The target is the DUF6166 domain-containing protein from Nibrella.

Target sequence: MEAPEFTLEKTAFSIKGISRSLGDNHLYVDGKELTNLADSQVIRNHSPDGPAWGYGGSGPAQAALMICLHIFGNKHVAQALYQDFKQAFVARWGKNGESFEAEIDIADFLIEHRDRLKQALQQQQWDEEDAQWMNMEDSD

Starting minibinder: MKKNRKATITFYFFEEDDDEYVVVVIVVEDEDGKKTVYRVRLGSSDSSSELLALLLSLLRRRRR

Predicted complex (target, then binder):
Amino acid sequence: MEAPEFTLEKTAFSIKGISRSLGDNHLYVDGKELTNLADSQVIRNHSPDGPAWGYGGSGPAQAALMICLHIFGNKHVAQALYQDFKQAFVARWGKNGESFEAEIDIADFLIEHRDRLKQALQQQQWDEEDAQWMNMEDSD
Amino acid sequence: MKKNRKATITFYFFEEDDDEYVVVVIVVEDEDGKKTVYRVRLGSSDSSSELLALLLSLLRRRRR
């Protein structure tokens, strides 16, 4: 089994949350609006009404999953780390869920949670090996 | 002005004998295109260190 490795090409991100009205929240990473709510809900539906921030609940969990899927580009890593990402960042953004702008650097976050990162990469390798086994045993 | 500071981070996870450790490599590119490489080895019992805090403060300063 190969030793896992993980590279992130940039560690700094500009995050913006725009709350236009109750239940109408929009997230931006480096100026690009995130449109992956539905994809994030397929993985884990914490909040049918979409993302939120500024507290430690289901709305912020959904936001954290959306952001982690985008910035990590790796579904296993995002699933492993997004709750920690919520506590470290999303729950602290804005006051009373209001609009916010934040500059973050996630290098320290990744280093702090390196054990879960390792486990996510190992799980990815196992899933890929399992898929190969199924294909090899598919004989008609 | 100059706001395109770039830092890459890579994790290498190792298990050798009964020891688990990680090597973290941070590559920082300045405005002139020059790269500085930082390598830190962390064992399973290590926490965030003052060295890591210093490296991260360098990353934050480069955003200016």

Nothing here is measured in the lab: the structures and the effects of the mutations are all computed predictions.

## Round 1

When the binder's tyrosine 12 is changed to lysine and leucine 56 to aspartate, affinity for the target is expected to increase. Tyr12, on the binder's first strand, simply rests against target Glu5. Lysine keeps that contact, and its positive charge adds a salt bridge. On the binder's helix, Asp56 gives up the leucine's contacts with target Ala107 and Asp108. The salt bridge is a plausible source of the gain, although neither mutation is tested alone. This design becomes the template, the best so far and the basis for further mutations.

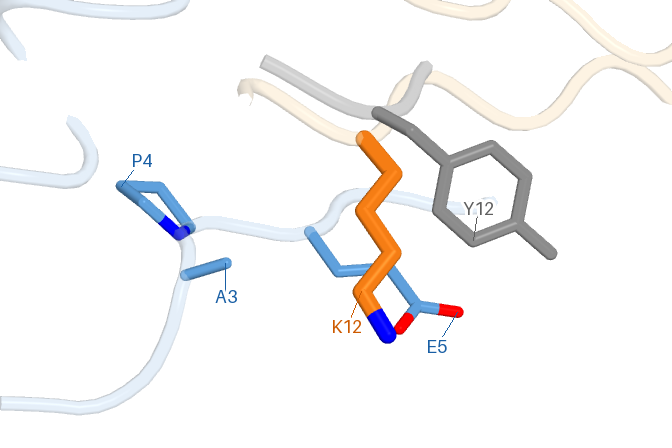
Tyrosine 12 to lysine, with the old side chain in gray, the new one in orange, and target Ala3, Pro4 and Glu5 in blue. Dashes in these pictures mark polar contacts in a single prediction; the text counts only contacts that most of the models share.

## Round 2

For leucine 42 to valine with leucine 52 to arginine, the predicted effect is very unfavorable for binding. On the binder's third strand, the shorter Val42 hardly reaches target Arg114, which leucine lay against. On the helix, Arg52 keeps contact with target Asp108 but loses Ile111 and Glu112. The binder's first strand also loses hydrogen bonds to target Glu9 and Thr11, suggesting that the disturbance spreads. The template is kept.

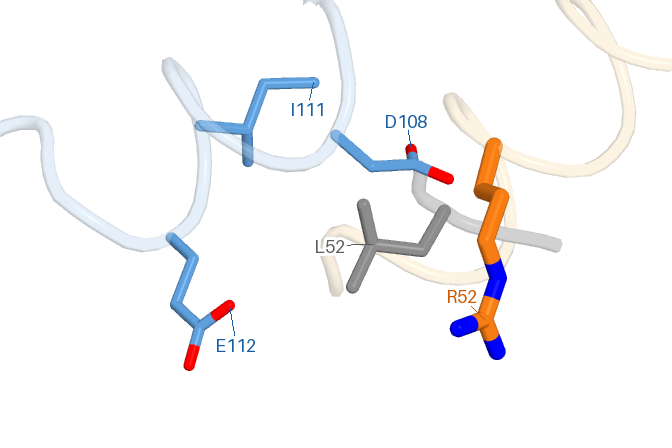
Leucine 52 to arginine, beside target Asp108, Ile111 and Glu112.

## Round 3

With threonine 36 to valine, serine 48 to aspartate and arginine 60 to alanine introduced, predicted affinity holds about steady. In a binder loop, Ser48 only grazes target Ile111 and Arg114, whereas Asp48 settles against both and forms a salt bridge with the arginine. However, the backbone of binder Asp46 loses its hydrogen bond to that same arginine, so the changes may cancel. Binder positions 36 and 60 make no lasting contact before or after. The template stays.

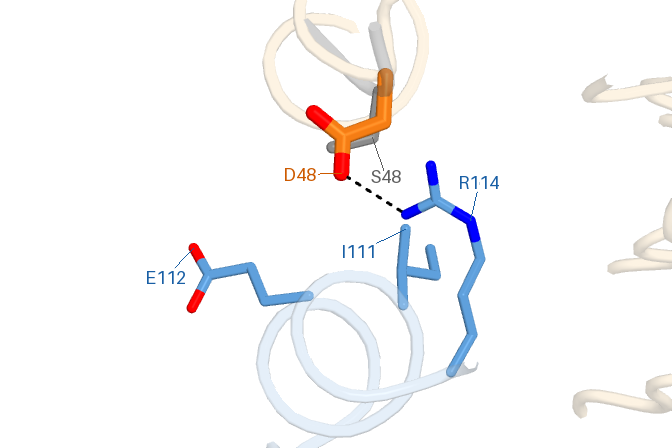
Serine 48 to aspartate, with target Ile111, Glu112 and Arg114.

## Round 4

Under aspartate 46 to alanine, leucine 51 to isoleucine and arginine 61 to glutamate, computed affinity moves downward. Each mutation removes something. Binder position 46 loses its backbone hydrogen bond to target Arg114, and position 51 nearly lets go of target Ile111. Binder Arg61 forms salt bridges with target Asp105 and Asp108, which a negatively charged glutamate cannot do. The costs cannot be separated, and none of these mutations is kept.

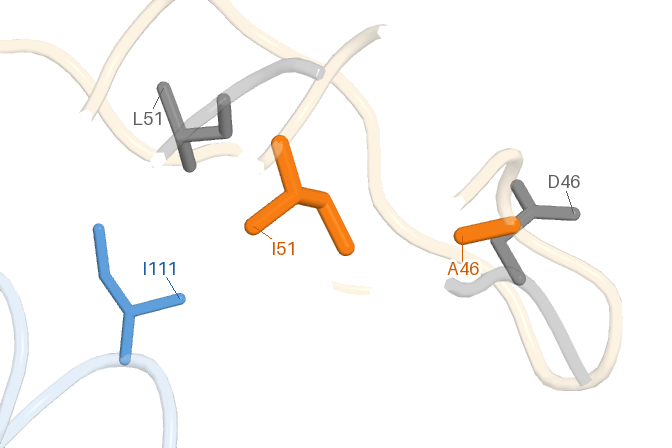
Leucine 51 to isoleucine and aspartate 46 to alanine, with target Ile111.

## Round 5

When alanine 7 is changed to methionine and leucine 58 to alanine, affinity is expected to stay roughly put. Binder Ala7 shares a backbone hydrogen bond with target Thr11, while Met7 in this model leans against that threonine instead. Binder position 58 has no lasting contact either way, which may explain why it tolerates a smaller side chain. The template is unchanged.

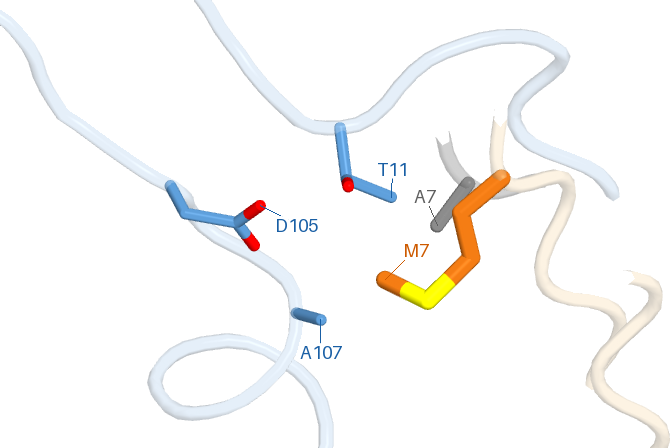
Alanine 7 to methionine, near target Thr11, Asp105 and Ala107.

## Round 6

For alanine 7 to methionine, glutamate 20 to aspartate and serine 48 to aspartate, the predicted effect is favorable for binding. This time binder Met7 retains the backbone bond to target Thr11, and Asp20, though shorter than glutamate, keeps the second strand's salt bridge to target Lys118. Binder Asp48 again meets target Ile111 and pairs with Arg114, while binder Asp46 again loses its bond.

Elsewhere, binder Glu15 gains a salt bridge to target Lys118 and a hydrogen bond to Gln122, and binder Leu59 reaches target Asp105. Only Asp20 is previously untried, but the other two mutations had different companions before, so the credit belongs to the combination. All three enter the template.

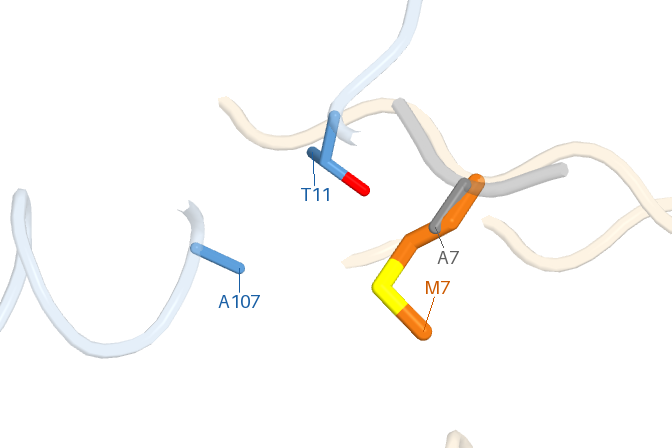
Alanine 7 to methionine, with target Thr11 and Ala107.

## Round 7

With valine 24 to isoleucine and leucine 52 to arginine introduced, modelled affinity holds about level. Binder Arg52 trades the leucine's hydrophobic contact with target Ile111 for salt bridges to Asp108 and Glu112, and binder Ile24 just brushes that isoleucine. Those bridges, absent in round 2, may repay the lost packing. The contrast also casts suspicion on Val42 in that round, although the templates differ. Neither mutation is adopted.

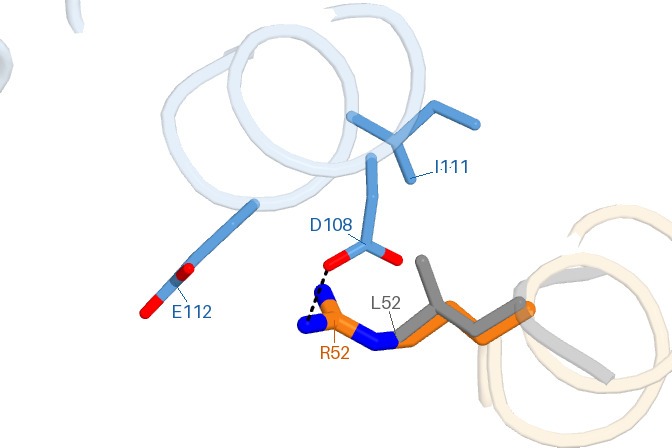
Leucine 52 to arginine, among target Asp108, Ile111 and Glu112.

## Round 8

Under leucine 55 to asparagine and leucine 59 to arginine, predicted affinity moves sharply downward. On the binder's helix, Leu55 covers target Ala107, Asp108 and Ile111, but the polar asparagine only skims Asp108. Binder Arg59 loses the contact with target Asp105 despite their opposite charges. The salt bridges from binder Lys12 and Asp48 vanish too, so these leucines may help seat the whole binder. The template keeps both.

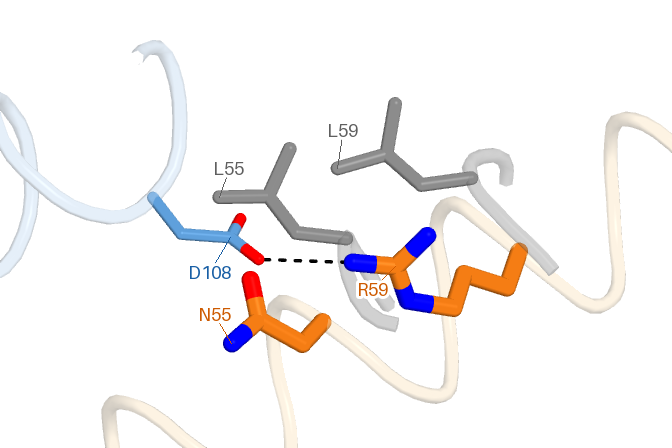
Leucine 55 to asparagine and leucine 59 to arginine near target Asp108, with the old binder laid onto the new pose.

## Round 9

When isoleucine 9 is changed to leucine, leucine 42 to asparagine and leucine 52 to valine, affinity is expected to decrease. Binder Leu9 keeps its backbone bond to target Leu8, but its differently branched side chain meets target Leu110 in place of Ile111. Binder Asn42 scarcely reaches target Arg114, and the short Val52 loses target Asp108 and Ile111. Thinner packing around Ile111 is one likely cost. The template stays.

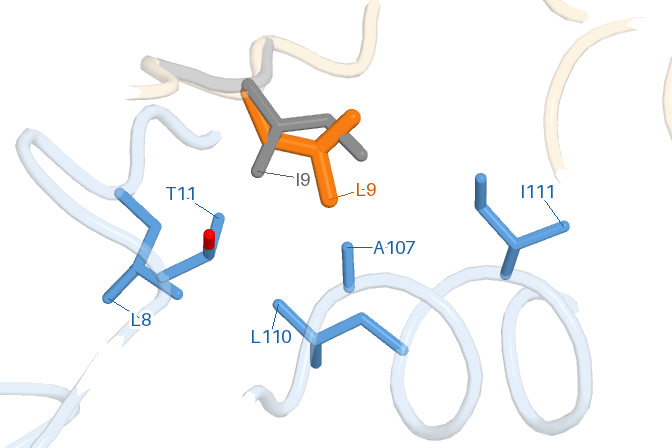
Isoleucine 9 to leucine, with target Leu8, Thr11, Ala107, Leu110 and Ile111.

## Round 10

For isoleucine 9 to valine, valine 22 to leucine and leucine 52 to methionine, the computed effect is strongly unfavorable. Binder Val9, only one carbon smaller, keeps its backbone bond yet loses contact with target Thr11, Ala107 and Ile111. Binder Met52 holds target Ile111 but not Asp108, and binder Leu22 gains contact with target Lys118. That gain apparently cannot offset the lost packing, and the mutations are dropped.

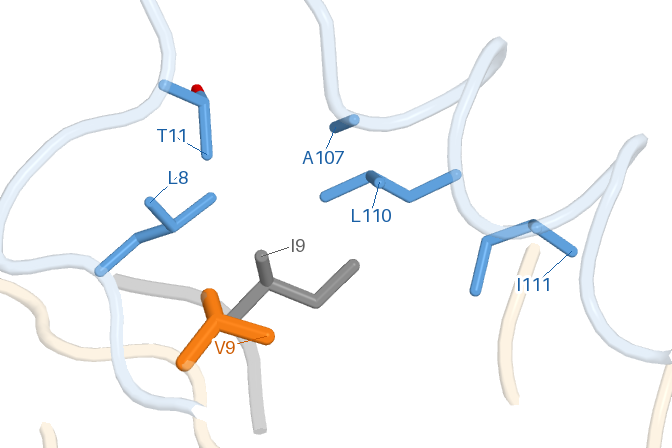
Isoleucine 9 to valine, with target Leu8, Thr11, Ala107, Leu110 and Ile111.

## Round 11

With threonine 10 to glutamate and phenylalanine 11 to tryptophan introduced, predicted affinity falls steeply. The binder cannot be placed reliably, so only the old contacts offer clues. Binder Thr10 hydrogen-bonds to target Thr7 and lies against Glu5, which could repel a glutamate. Binder Phe11 fits among target Leu110, Ile111 and Leu117, where tryptophan may be too bulky. The template is retained.

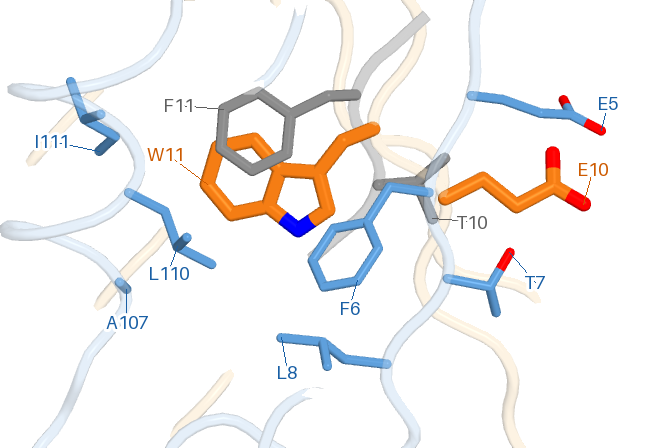
Threonine 10 to glutamate and phenylalanine 11 to tryptophan, with target residues including Glu5, Thr7, Leu110 and Ile111.

## Round 12

Under lysine 3 to arginine, phenylalanine 13 to threonine and leucine 51 to phenylalanine, modelled affinity moves far downward. Binder Phe13 spans target Pro4, Arg114, Leu117, Lys118 and Leu121. The small threonine reaches only the last two, the backbone bond to Pro4 disappears, and the binder shifts. Binder position 51 still meets target Ile111, and position 3 remains without a steady partner. Loss of the ring at 13 is thus the likeliest cause, though it is not isolated. Nothing is carried forward.

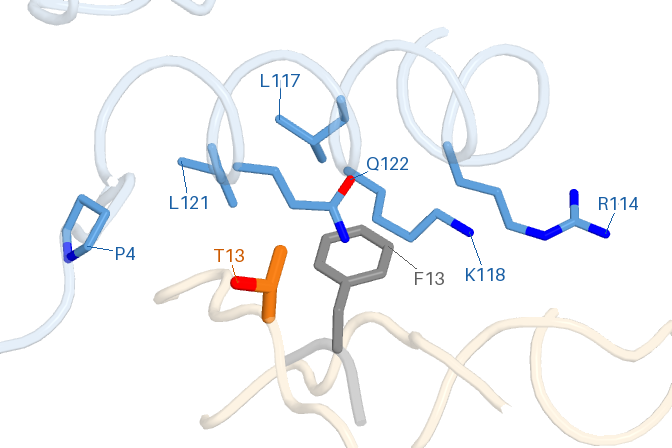
Phenylalanine 13 to threonine, with target Pro4, Arg114, Leu117, Lys118, Leu121 and Gln122.

## Round 13

When methionine 7 is changed to isoleucine, threonine 10 to valine and leucine 52 to aspartate, affinity is expected to decrease greatly. Binder Ile7 preserves the backbone bond to target Thr11. Binder Val10 resembles threonine in shape and keeps its packing, but lacks the hydroxyl that bonds to target Thr7. Binder Asp52 loses contact with target Asp108 and Ile111, plausibly because a short acid suits neither an acidic nor a hydrophobic neighbor. The template stands.

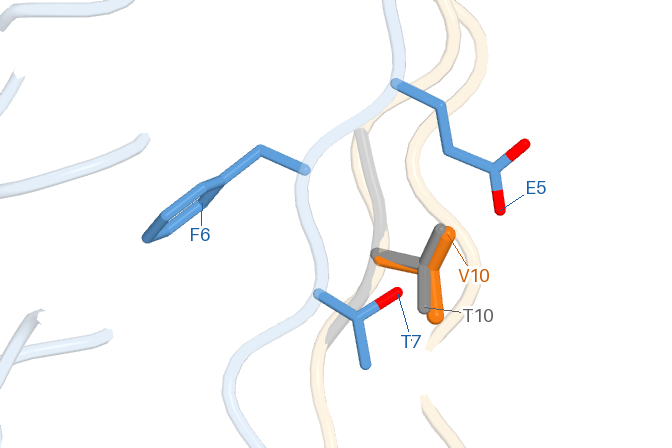
Threonine 10 to valine, opposite target Glu5, Phe6 and Thr7.

## Round 14

For lysine 12 to histidine, phenylalanine 13 to leucine and glutamate 15 to isoleucine, the predicted effect is highly unfavorable. The modelled complex is too uncertain for new contacts to explain it. In the template, Lys12 and Glu15 form salt bridges with target Glu5 and Lys118, respectively. A mostly neutral histidine and a nonpolar isoleucine would be poor substitutes, and leucine offers less surface than the ring of Phe13. The template is unchanged.

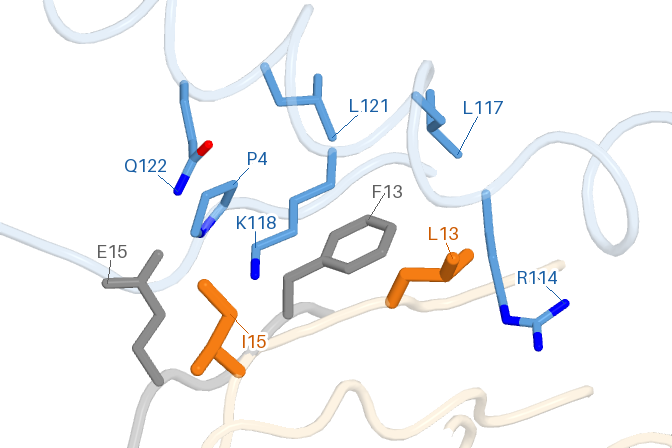
Phenylalanine 13 to leucine and glutamate 15 to isoleucine, with the variant laid onto the earlier design's pose near target Pro4, Leu117, Lys118 and Gln122.

## Round 15

With lysine 6 to histidine and leucine 55 to glutamate introduced, computed affinity falls sharply. Binder position 6 only brushes the target in either form. Binder Glu55, however, abandons the leucine's packing against target Ala107 and Ile111 and brings a negative charge close to Asp108. Together with round 8, this suggests that position 55 needs a hydrophobic side chain. Both mutations are discarded.

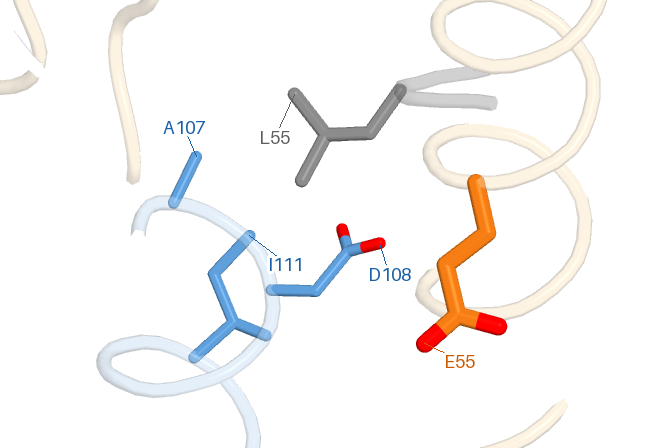
Leucine 55 to glutamate, beside target Ala107, Asp108 and Ile111.

## Round 16

Under methionine 7 to asparagine, phenylalanine 11 to leucine and leucine 55 to tyrosine, predicted affinity moves downward. Binder Asn7 and Leu11 keep their backbone bonds, and Leu11 still meets target Leu110 and Leu117. Binder Tyr55 adds hydrogen bonds to target Thr11 and Asp105. Yet binder positions 11, 48 and 55 all lose target Ile111, a loss that the new bonds and a new Ile111 contact from binder Val24 apparently fail to repay. The template stays.

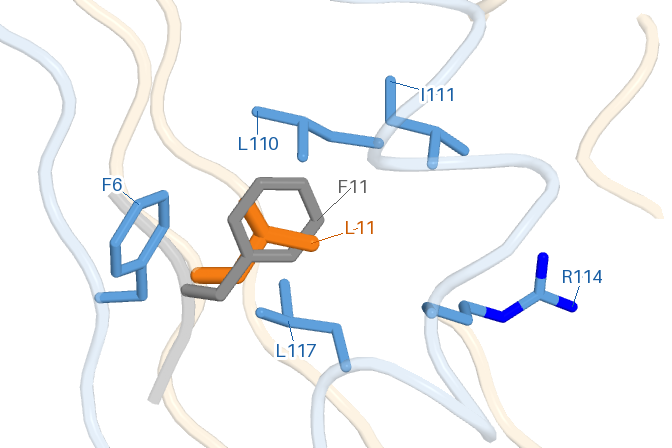
Phenylalanine 11 to leucine, with target Phe6, Leu110, Ile111, Arg114 and Leu117.

## Round 17

When isoleucine 9 is changed to lysine, phenylalanine 11 to tryptophan and lysine 12 to arginine, affinity is expected to decrease steeply. The binder adopts a different pose. Its Lys9 leaves the isoleucine's site for target Trp126 and a salt bridge with Asp130, its Trp11 finds no lasting partner, and its Arg12 grazes target Glu129 instead of pairing with Glu5. The original hydrophobic site probably accommodates the charge, the larger ring or both poorly. The template is kept.

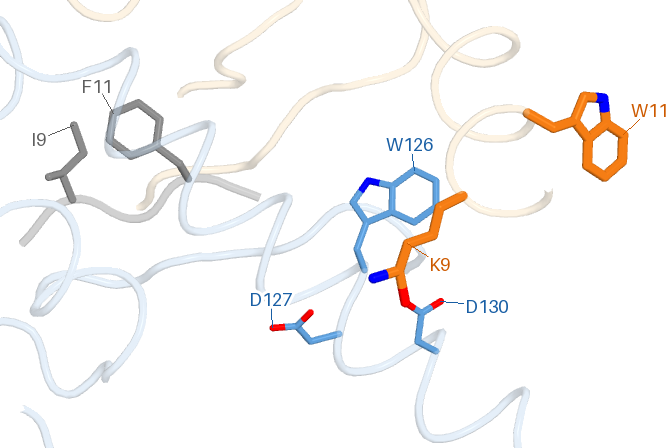
Isoleucine 9 to lysine and phenylalanine 11 to tryptophan near target Trp126, Asp127 and Asp130, with the old binder laid onto the new pose.

## The final design

The best design overall is the template from round 6. It carries alanine 7 to methionine, tyrosine 12 to lysine, glutamate 20 to aspartate, serine 48 to aspartate and leucine 56 to aspartate. It is predicted to bind far better than the starting design, and its interface is modelled with confidence.

Final sequence: MKKNRKMTITFKFFEEDDDDYVVVVIVVEDEDGKKTVYRVRLGSSDSDSELLALLDSLLRRRRR

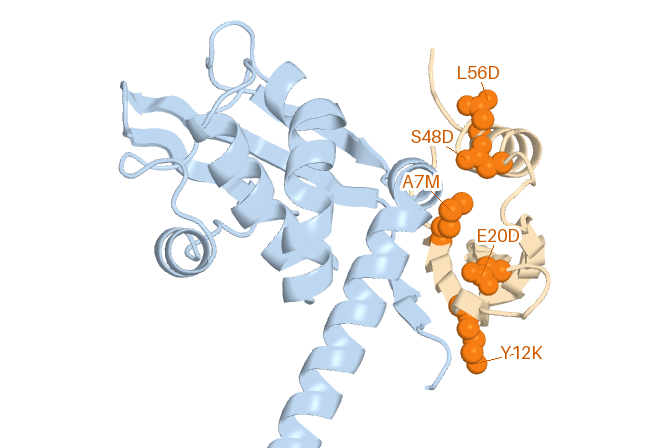
The whole final complex, with the target in pale blue, the binder in pale orange, and side chains that differ from the start as orange spheres.

## What this target wants

The predictions favor a binder strand that pairs with the target's N-terminal segment, with backbone hydrogen bonds from binder positions 7, 9, 11 and 13 to target Thr11, Leu8, Phe6 and Pro4. Position 7 keeps its bond with several different side chains. The others also press against the target's helical surface, where isoleucine at 9 and phenylalanine at 11 and 13 fare best. Binder leucines at 51, 52 and 55 complete the hydrophobic cover over target Ile111, and another at 42 rests against target Arg114.

Around this core, the predictions favor complementary polar groups: a hydroxyl at binder position 10 for target Thr7, lysine at 12 for target Glu5, acids at 15 and 20 for target Lys118, and aspartate at 48 for target Arg114. Arginine at 52 appears tolerable when it pairs with target Asp108 and Glu112.

Since the mutations always come in groups, each preference is an inference. With that caution, the predictions argue against shrinking binder positions 9, 13 or 42, placing tryptophan at 11, putting a charge at 9 or an acid at 52, and replacing Leu55 with a polar residue. Above all, they favor keeping the strand paired and target Ile111 well covered.